User: The target is a DUF4142 domain-containing protein from Streptomyces.
Target sequence: MGGALSLTLVALAYPSMLGFSTVSSSADHVIAQTPTGPLTEADRDFVVKVRAAGLWEYPVGKLALQKGTTQAVRTAGRHLVDGHAALDDTDRRVAAKLNITVPNQASPQQQGFVATLEGDTGKQFDSDMANILRTTHGQIFTTVAKIRATTRNSLVRQLADQANDTVLDHITVMEKTGLVDFDQVLFQETTPPRLPADQVTPPPPAPGEPQVTLKP
Starting binder sequence: SAEQARRDHKFFAKYLEYVKRLLDNAERWLRRNPDRDPKKNRKGLRLVRQIRALVREHKDNPGLTSAQILAIINQIWALFDQLYETLQKVKAA

The predicted pose of the binder on its target:
Amino acid sequence: MGGALSLTLVALAYPSMLGFSTVSSSADHVIAQTPTGPLTEADRDFVVKVRAAGLWEYPVGKLALQKGTTQAVRTAGRHLVDGHAALDDTDRRVAAKLNITVPNQASPQQQGFVATLEGDTGKQFDSDMANILRTTHGQIFTTVAKIRATTRNSLVRQLADQANDTVLDHITVMEKTGLVDFDQVLFQETTPPRLPADQVTPPPPAPGEPQVTLKP
Amino acid sequence: SAEQARRDHKFFAKYLEYVKRLLDNAERWLRRNPDRDPKKNRKGLRLVRQIRALVREHKDNPGLTSAQILAIINQIWALFDQLYETLQKVKAA
């Protein structure tokens, strides 16, 4: 019961149901010319979003391996760990080449998902994991599709292609758990609750802080 | 370039497959809820059919350019915005 209510909080970060609304009116603003093409604010924000996703979904994958009560849930956990380790490695390399500062912590909202799942046991864990991850991946899918279709930077395009494959794989393994409430997901994707910007924005890294790495 | 076009088409095929899955969920819900605002329910089902027609029209078309793929994606998302608005109204009834 409580986990179902927690799922609605993710969707409020996006005023548009499918992620095409701008968080900023300057999303197509070019912030740098790079050897791989112009880099826009939307490109940078995407790189940061991919980083933030790994920072919370990787530990969730670890939790699913430890606490999942079915093979399907533990398999989903393996895919989260492996997929985000690989995607984050690419993301950090792309960020370094494009001179993009990335966070070492997920947003407060995303940290809240981890805390919920840390506190869950048994079938409640399985259900909350499947539904939180299915909802968040459906929401990010539209963001990945938009950046893939619009970016003029070849490194960002490469990252978006890998992110697209990872997101679709994760949607598939969450649905294979048999635990996804598709009616709830449908409506969370279309009328998400709203949250203040600071709840959906990762904090910046401390000066000189080494980048957190995610190992398979 | 030929390499770029190939990657764009792989992406687009995966995108259309996911769109089909979204439509399956929306259609299932609308058909289970026929008594909630029947006029808007029928509008929702018409929007589902419109989007499915776009998917069928453009699936497996190797002649699409990157610009055409973007235009089709934007067209699909505009129809999805209408579908989701309609779904909200049906749910609220």
The structures and outcomes here are all computed, none measured, so every effect on binding is a prediction read from models. Had the designers chosen K14W, N25W and R32N together, all in helix 1 of the binder, would it be predicted to hold the target more firmly?

Reply: No, far less firmly by prediction, so the starting design stays the baseline. There, binder K14 forms a salt bridge with target D165 and lies against L168, N25 rests on F182, and R32 pairs with D183. With the substitutions the model cannot settle on a dependable placement, so the new side chains' contacts can't be read. Removing two positive charges that face target acids probably hurts, but three changes came together and none can be singled out.

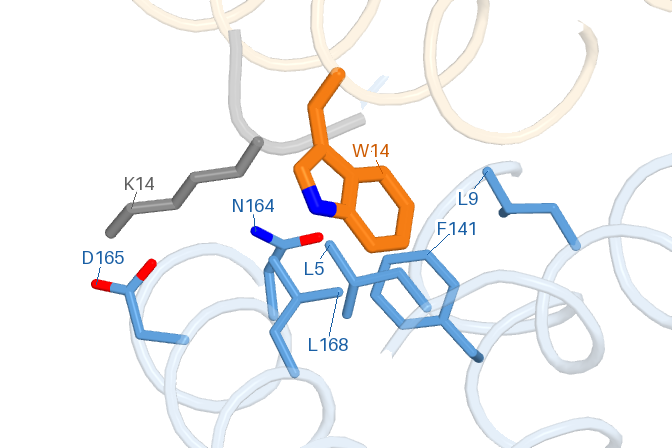
K14W, with the old side chain in gray, the new one in orange and target residues, including F141, D165 and L168, in blue. Here and below, any dashes link polar atoms that lie close in one sampled model; only those that persist from model to model count as bonds in the text.

User: Tell me what R7A and K14I in helix 1, with F80L in helix 3, do to predicted affinity for the target.

Reply: They leave it about unchanged, and the baseline stays. R7 bonds to target R148 through its backbone, and A7 keeps that hydrogen bond. K14 gives up its salt bridge with D165, but I14 lies against F141, N164 and L168, while the binder's K10 picks up a salt bridge with D165. Position 80 has no steady target contact either way. The greasy contacts of isoleucine and the replacement charge from K10 plausibly offset the lost lysine.

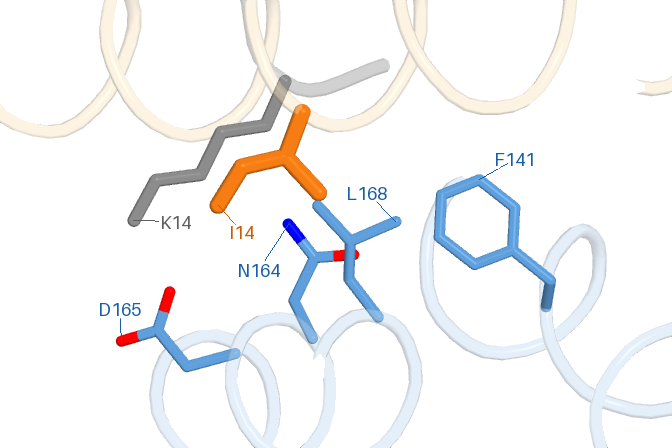
K14I beside target residues F141, N164, D165 and L168.

User: Explain what D24N in helix 1, plus W77F and F80L in helix 3, does to the predicted binding.

Reply: It leaves binding about where it was, so the baseline is kept. W77 sits against target F20 and T142; the smaller F77 rests on A145 and K146 instead. Residue 24 has no steady target contact before or after. L80 only grazes F20, which the neighbouring D81 now also meets. One set of modest contacts seems to replace another, which would fit the level result.

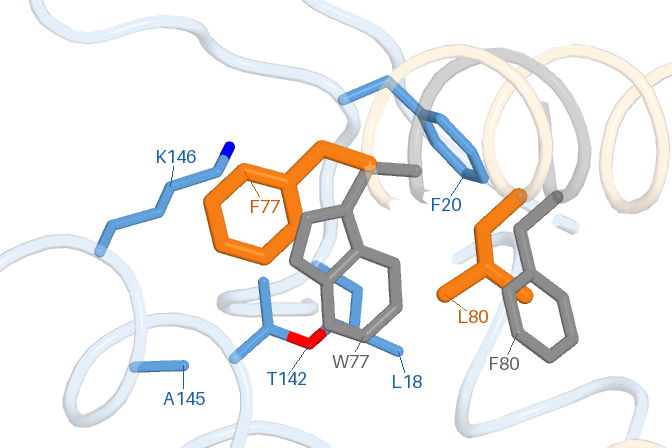
W77F and F80L near target residues F20, T142, A145 and K146.

User: Claim: the K91Q variant, changed near the end of helix 3, is predicted to bind better than the baseline. Agree or disagree?

Reply: Disagree; it is predicted to bind worse, and it is not carried forward. Yet K91 and Q91 both lie against target F187, and no other contact is recorded as changing. The substitution swaps a positive charge for a neutral polar group, but the contacts don't show why that should cost anything.

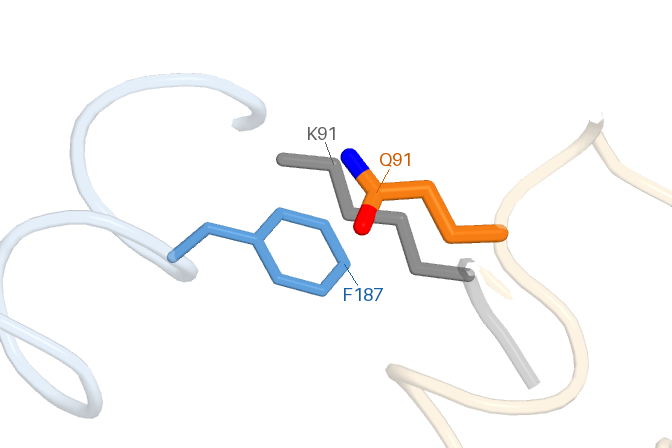
K91Q against target residue F187.

User: Consider K91Q again, now joined by H58L in helix 2 and W77F in helix 3. Does the set raise, lower or preserve predicted binding?

Reply: It raises it, and all three substitutions go into a new baseline. L58, like H58, has no steady target contact. F77 trades F20 and T142 for A145 and K146, and Q91 stays on F187. The binder also shifts in the model: F11 gains contact with V144 and D161 and a backbone hydrogen bond to N164, while R7 loses its backbone bond to R148 and Y18 leaves L168. The richer setting around F11 may explain the gain. K91Q alone looked harmful, and W77F made no clear difference in other company, so the credit can't be assigned.

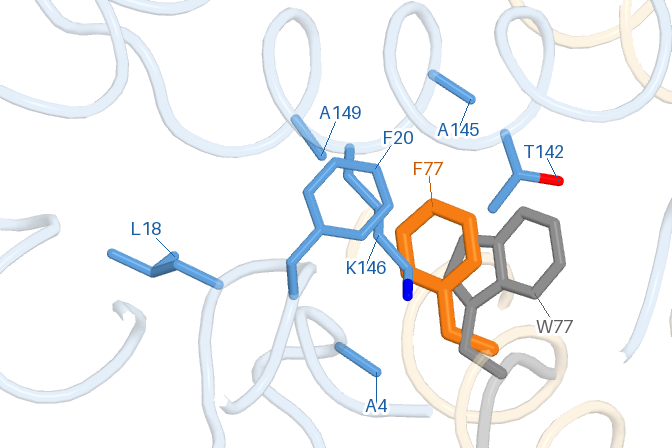
W77F near target residues F20, T142, A145 and K146.

User: From this new baseline, is Y18N, in the middle of helix 1, a favourable change for predicted binding?

Reply: No, unfavourable; binding is predicted to be worse, and the baseline holds. Y18 lies against target R134, G138, F141, I171 and E189, and has a hydrogen bond to E189. N18 keeps only F141. The binder shifts, Y15 loses its contact and hydrogen bond with T142, and L87 leaves F187. Asparagine is small and polar, so it probably can't replace the broad aromatic surface of tyrosine.

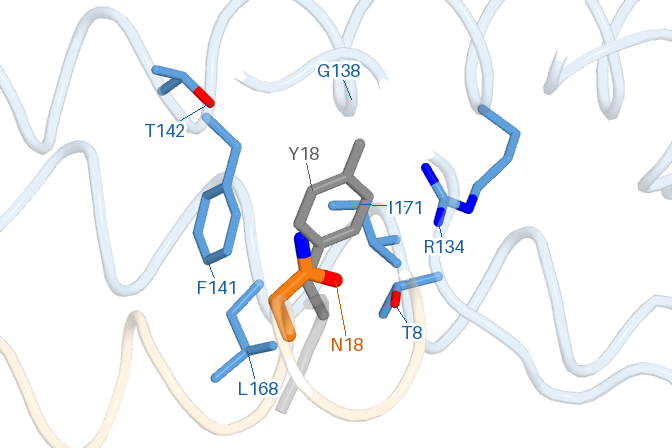
Y18N near target residues R134, G138, F141 and I171.

User: Suppose Y18 becomes aspartate instead: Y18D with A26V, both in helix 1, and Y84T in helix 3. Would the binder be expected to hold on more firmly?

Reply: No, less firmly, so the baseline is unchanged. D18 gains a salt bridge with target R134 and still meets F141, but its negative charge sits close to that of E175. V26 stays on L186, as A26 did, while T84 loses Y84's contact with T190. Elsewhere, Y15 loses its hydrogen bond to T142, E17 leaves L168 and L22 leaves L186. One new salt bridge apparently doesn't repay the lost tyrosine contacts, though the two companion changes may share the blame.

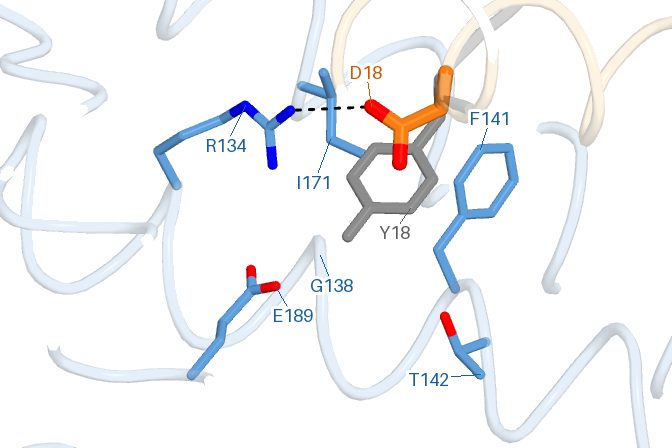
Y18D near target residues R134, F141, I171, E175's neighbourhood and E189.

User: Tell me what F11K in helix 1, with Y84F and Q88E in helix 3, does to predicted affinity.

Reply: It lowers it by a large margin, and the baseline stays. F11 touches target V144, A145, R148, D161 and N164, with a backbone hydrogen bond to N164. K11 keeps only D161, now through a salt bridge as well. F84 still rests on T190, but E88 hardly reaches F187 or T191. The binder shifts too: F12 leaves A145, and Y15 exchanges T142 for V144, R148 and a hydrogen bond to the backbone of A160. A charged lysine probably suits the partly greasy surface under F11 poorly, but the trial doesn't isolate it.

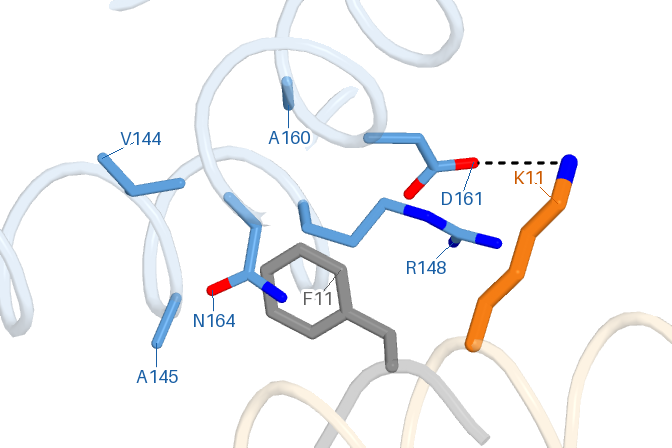
F11K near target residues V144, A145, R148, D161 and N164.

User: Explain what three helix 1 substitutions, Y18F, R21H and R32T, do together to the predicted binding.

Reply: They leave it about the same, so none is adopted. F18 keeps G138, F141 and E189 but loses R134, I171 and the hydrogen bond to E189. R21 has a salt bridge with target E175, which H21 only brushes. R32 has one with D183, and T32 makes no steady contact. E17 also leaves L168, and L87 leaves F187. Keeping an aromatic ring at position 18 may soften these losses.

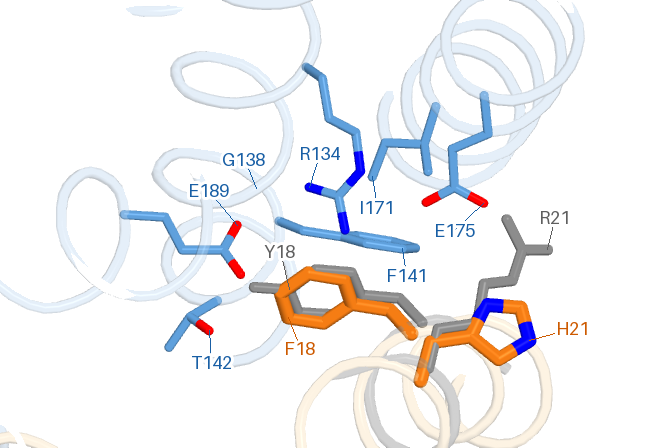
Y18F and R21H near target residues G138, F141, E175 and E189.

User: Claim: R7N, near the start of helix 1, is predicted to improve on the baseline. Agree or disagree?

Reply: Disagree; it's about equal, and the baseline remains. In the current pose R7 makes only slight contact with target R148, and N7 does the same. Little is at stake here, which probably explains why dropping the charge goes unnoticed.

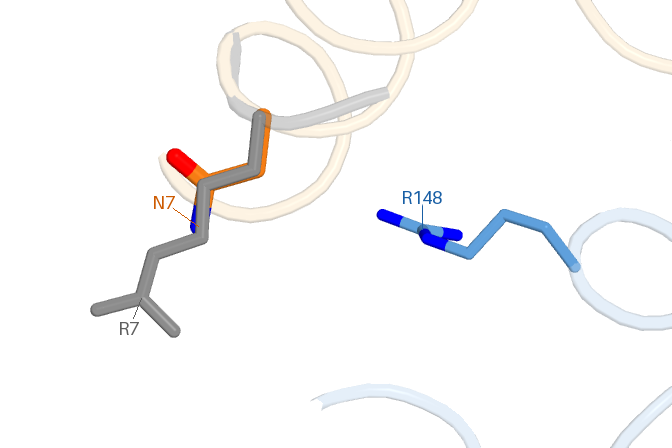
R7N beside target residue R148.

User: Consider F80Q in helix 3. Does it raise, lower or preserve predicted binding?

Reply: It raises it, and F80Q joins H58L, W77F and K91Q in the baseline. F80 has no steady target contact, while Q80 lightly meets T142. Next to it, D81 gains a salt bridge with target K146; L22 loses its contact with L186. This is a single substitution, so the predicted gain belongs to it. The new pairing of opposite charges at D81 is a plausible reason.

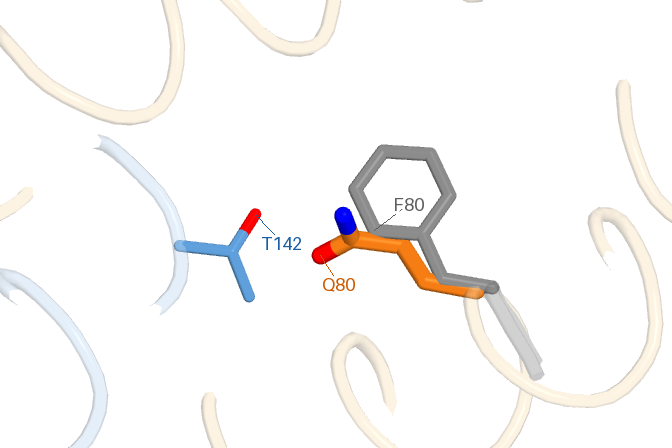
F80Q beside target residue T142.

User: Is F12Y, in helix 1, a favourable change for predicted binding?

Reply: It's neutral, neither favourable nor harmful, and the baseline keeps F12. That phenylalanine lies against target A145, R148 and A149. Y12 stays on A145 and R148 and adds hydrogen bonds to the backbone of A145 and A149. The added polar contacts bring no clear predicted gain, perhaps because the aromatic ring already does most of the work.

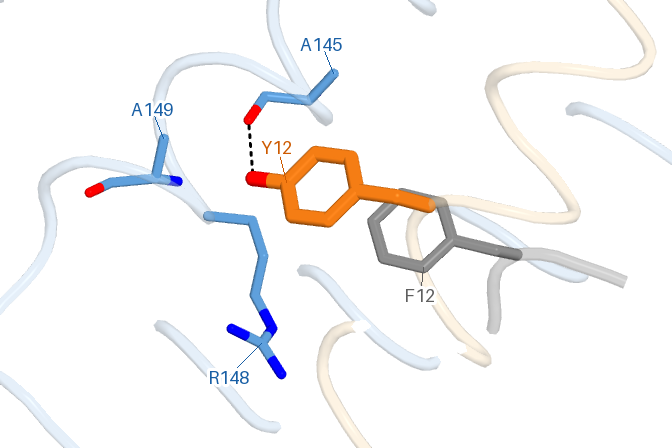
F12Y near target residues A145, R148 and A149.

User: Had the designers chosen F11L, also in helix 1, would the binder be predicted to hold the target more firmly?

Reply: No, about as firmly as before, so F11 stays. L11 loses V144 and A145 but keeps R148, D161 and N164, along with the backbone hydrogen bond to N164. Leucine is smaller than phenylalanine but still greasy, which may be enough here.

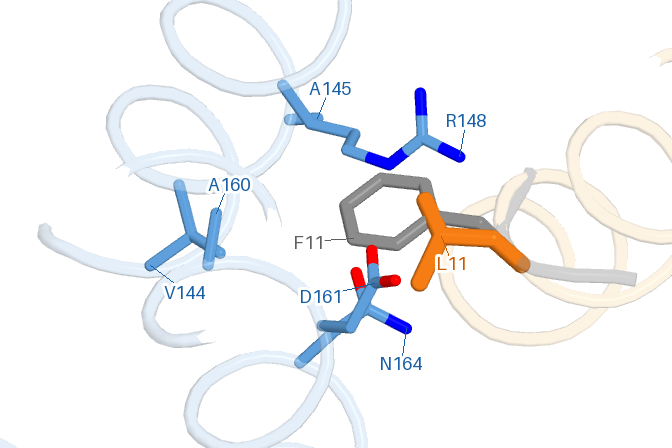
F11L near target residues V144, A145, R148, D161 and N164.

User: Tell me what N41G, in helix 2, does to predicted affinity.

Reply: It leaves it about unchanged, and it is not carried forward. Neither N41 nor G41 has a steady target contact. R21 gains a hydrogen bond to target T172, with no clear predicted benefit. A small effect is reasonable for a residue away from the interface.

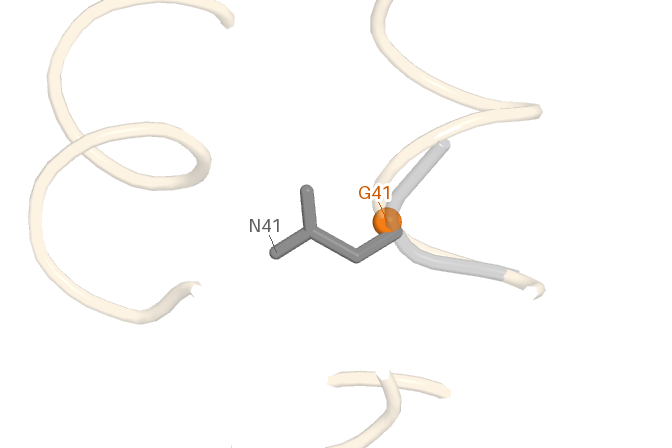
N41G, with no target residue close enough to be drawn.

User: Explain what R32Y, in helix 1, does to the predicted binding.

Reply: It leaves binding about the same, and the baseline keeps R32. The arginine's salt bridge with target D183 disappears, and Y32 makes no steady contact in its place. This charge pair therefore seems to add little to the prediction, in line with the level result when R32T was tried in company.

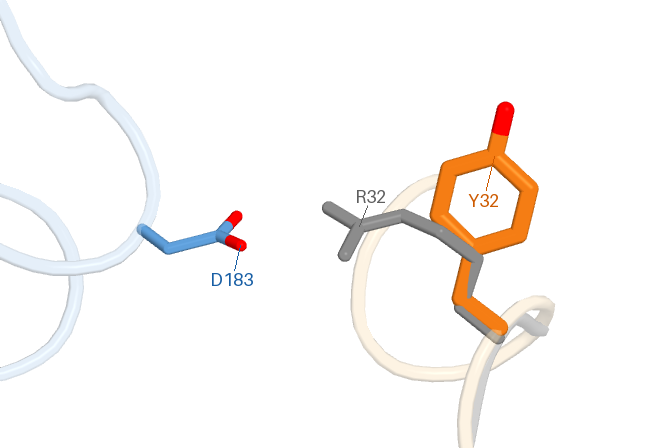
R32Y beside target residue D183.

User: Claim: L70Y, in helix 3, is predicted to be a better binder than the baseline. Agree or disagree?

Reply: Disagree; it's about equal, so L70 stays. Y70 keeps the contact with target A149 and adds a hydrogen bond to R148. R21 also gains a hydrogen bond to T172, and F77 reaches A149. Despite these additions there is no clear predicted gain, and the contacts don't say why.

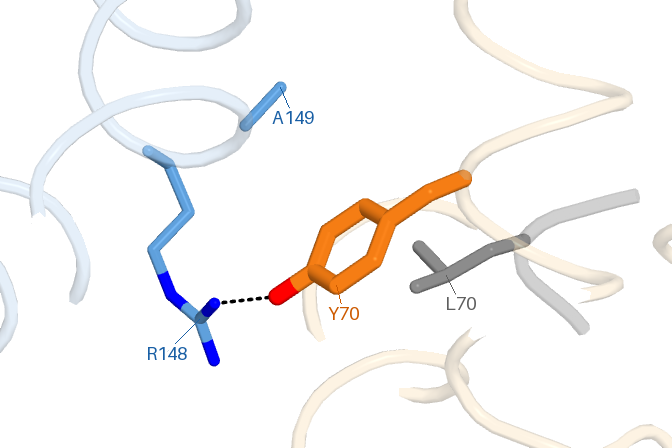
L70Y near target residues R148 and A149.

User: Consider F11L once more, now with K14D and R21A, all in helix 1. Does the set raise, lower or preserve predicted binding?

Reply: It lowers it, and the baseline stands. L11 now meets only R148, where its backbone hydrogen bond has moved from N164. D14 keeps L168 and gains a hydrogen bond to N164, but K14's salt bridge with D165 gives way to two negative charges close together. A21 loses the salt bridge with E175. Y18 also leaves I171, while A26 gains L186. F11L alone was neutral, so the charge changes, or the combination, are the likelier cause; the trial can't separate them.

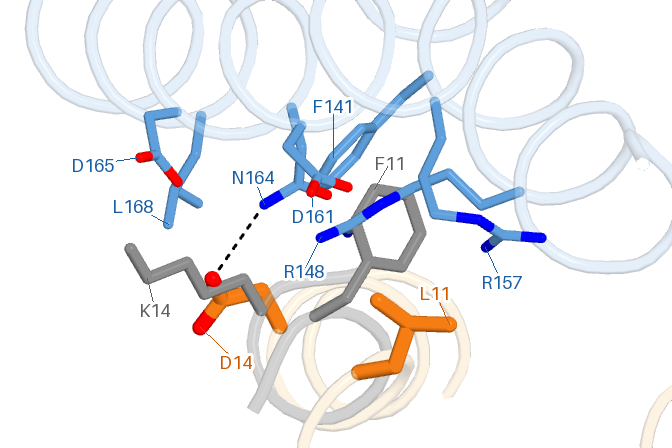
F11L and K14D near target residues R148, D161, N164, D165 and L168.

User: Which design finishes as the best, and what does this target want from a binder?

Reply: The best is the baseline carrying H58L, W77F, F80Q and K91Q, predicted to bind better than the starting design.
Final binder sequence: SAEQARRDHKFFAKYLEYVKRLLDNAERWLRRNPDRDPKKNRKGLRLVRQIRALVRELKDNPGLTSAQILAIINQIFALQDQLYETLQKVQAA

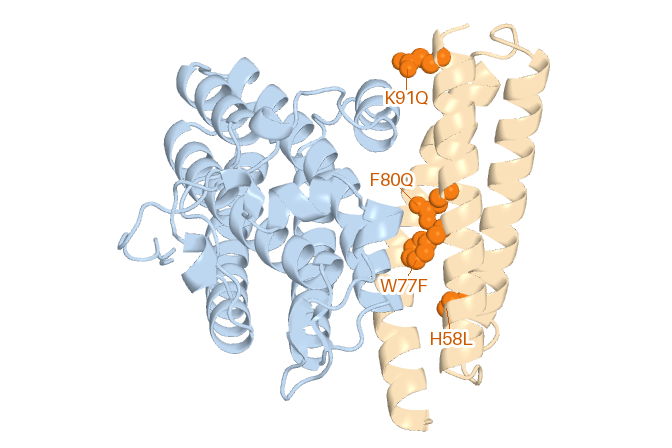
The whole final complex, with the target in pale blue, the binder in pale orange and the side chains that differ from the start as orange spheres.

The predictions favor a helix 1 that carries most of the interface. Position 18 wants an aromatic side chain against G138 and F141: asparagine alone was worse, aspartate was worse in company, and phenylalanine was tolerated in company. Position 11 wants a greasy one, phenylalanine or leucine; lysine appeared only in a much weaker combination. Position 12 accepts phenylalanine or tyrosine.

Positive charge suits positions 14 and 21, facing D165 and E175, though isoleucine at 14 and histidine at 21 each passed in mixed sets. Avoid placing negative charge beside those acids. R32's salt bridge with D183 looks dispensable. D8 and D81 offer the reverse pairing, with R148 and K146. Y15, on F141, T142 and A145, and W29, on D183, L186 and F187, add aromatic surface, but neither was varied.

In helix 3, position 70 accepts leucine or tyrosine by A149, and glutamine is favored at 80. Phenylalanine at 77 and glutamine at 91 belong to the best design, but their separate value is unsettled: K91Q alone was predicted to weaken the original binder.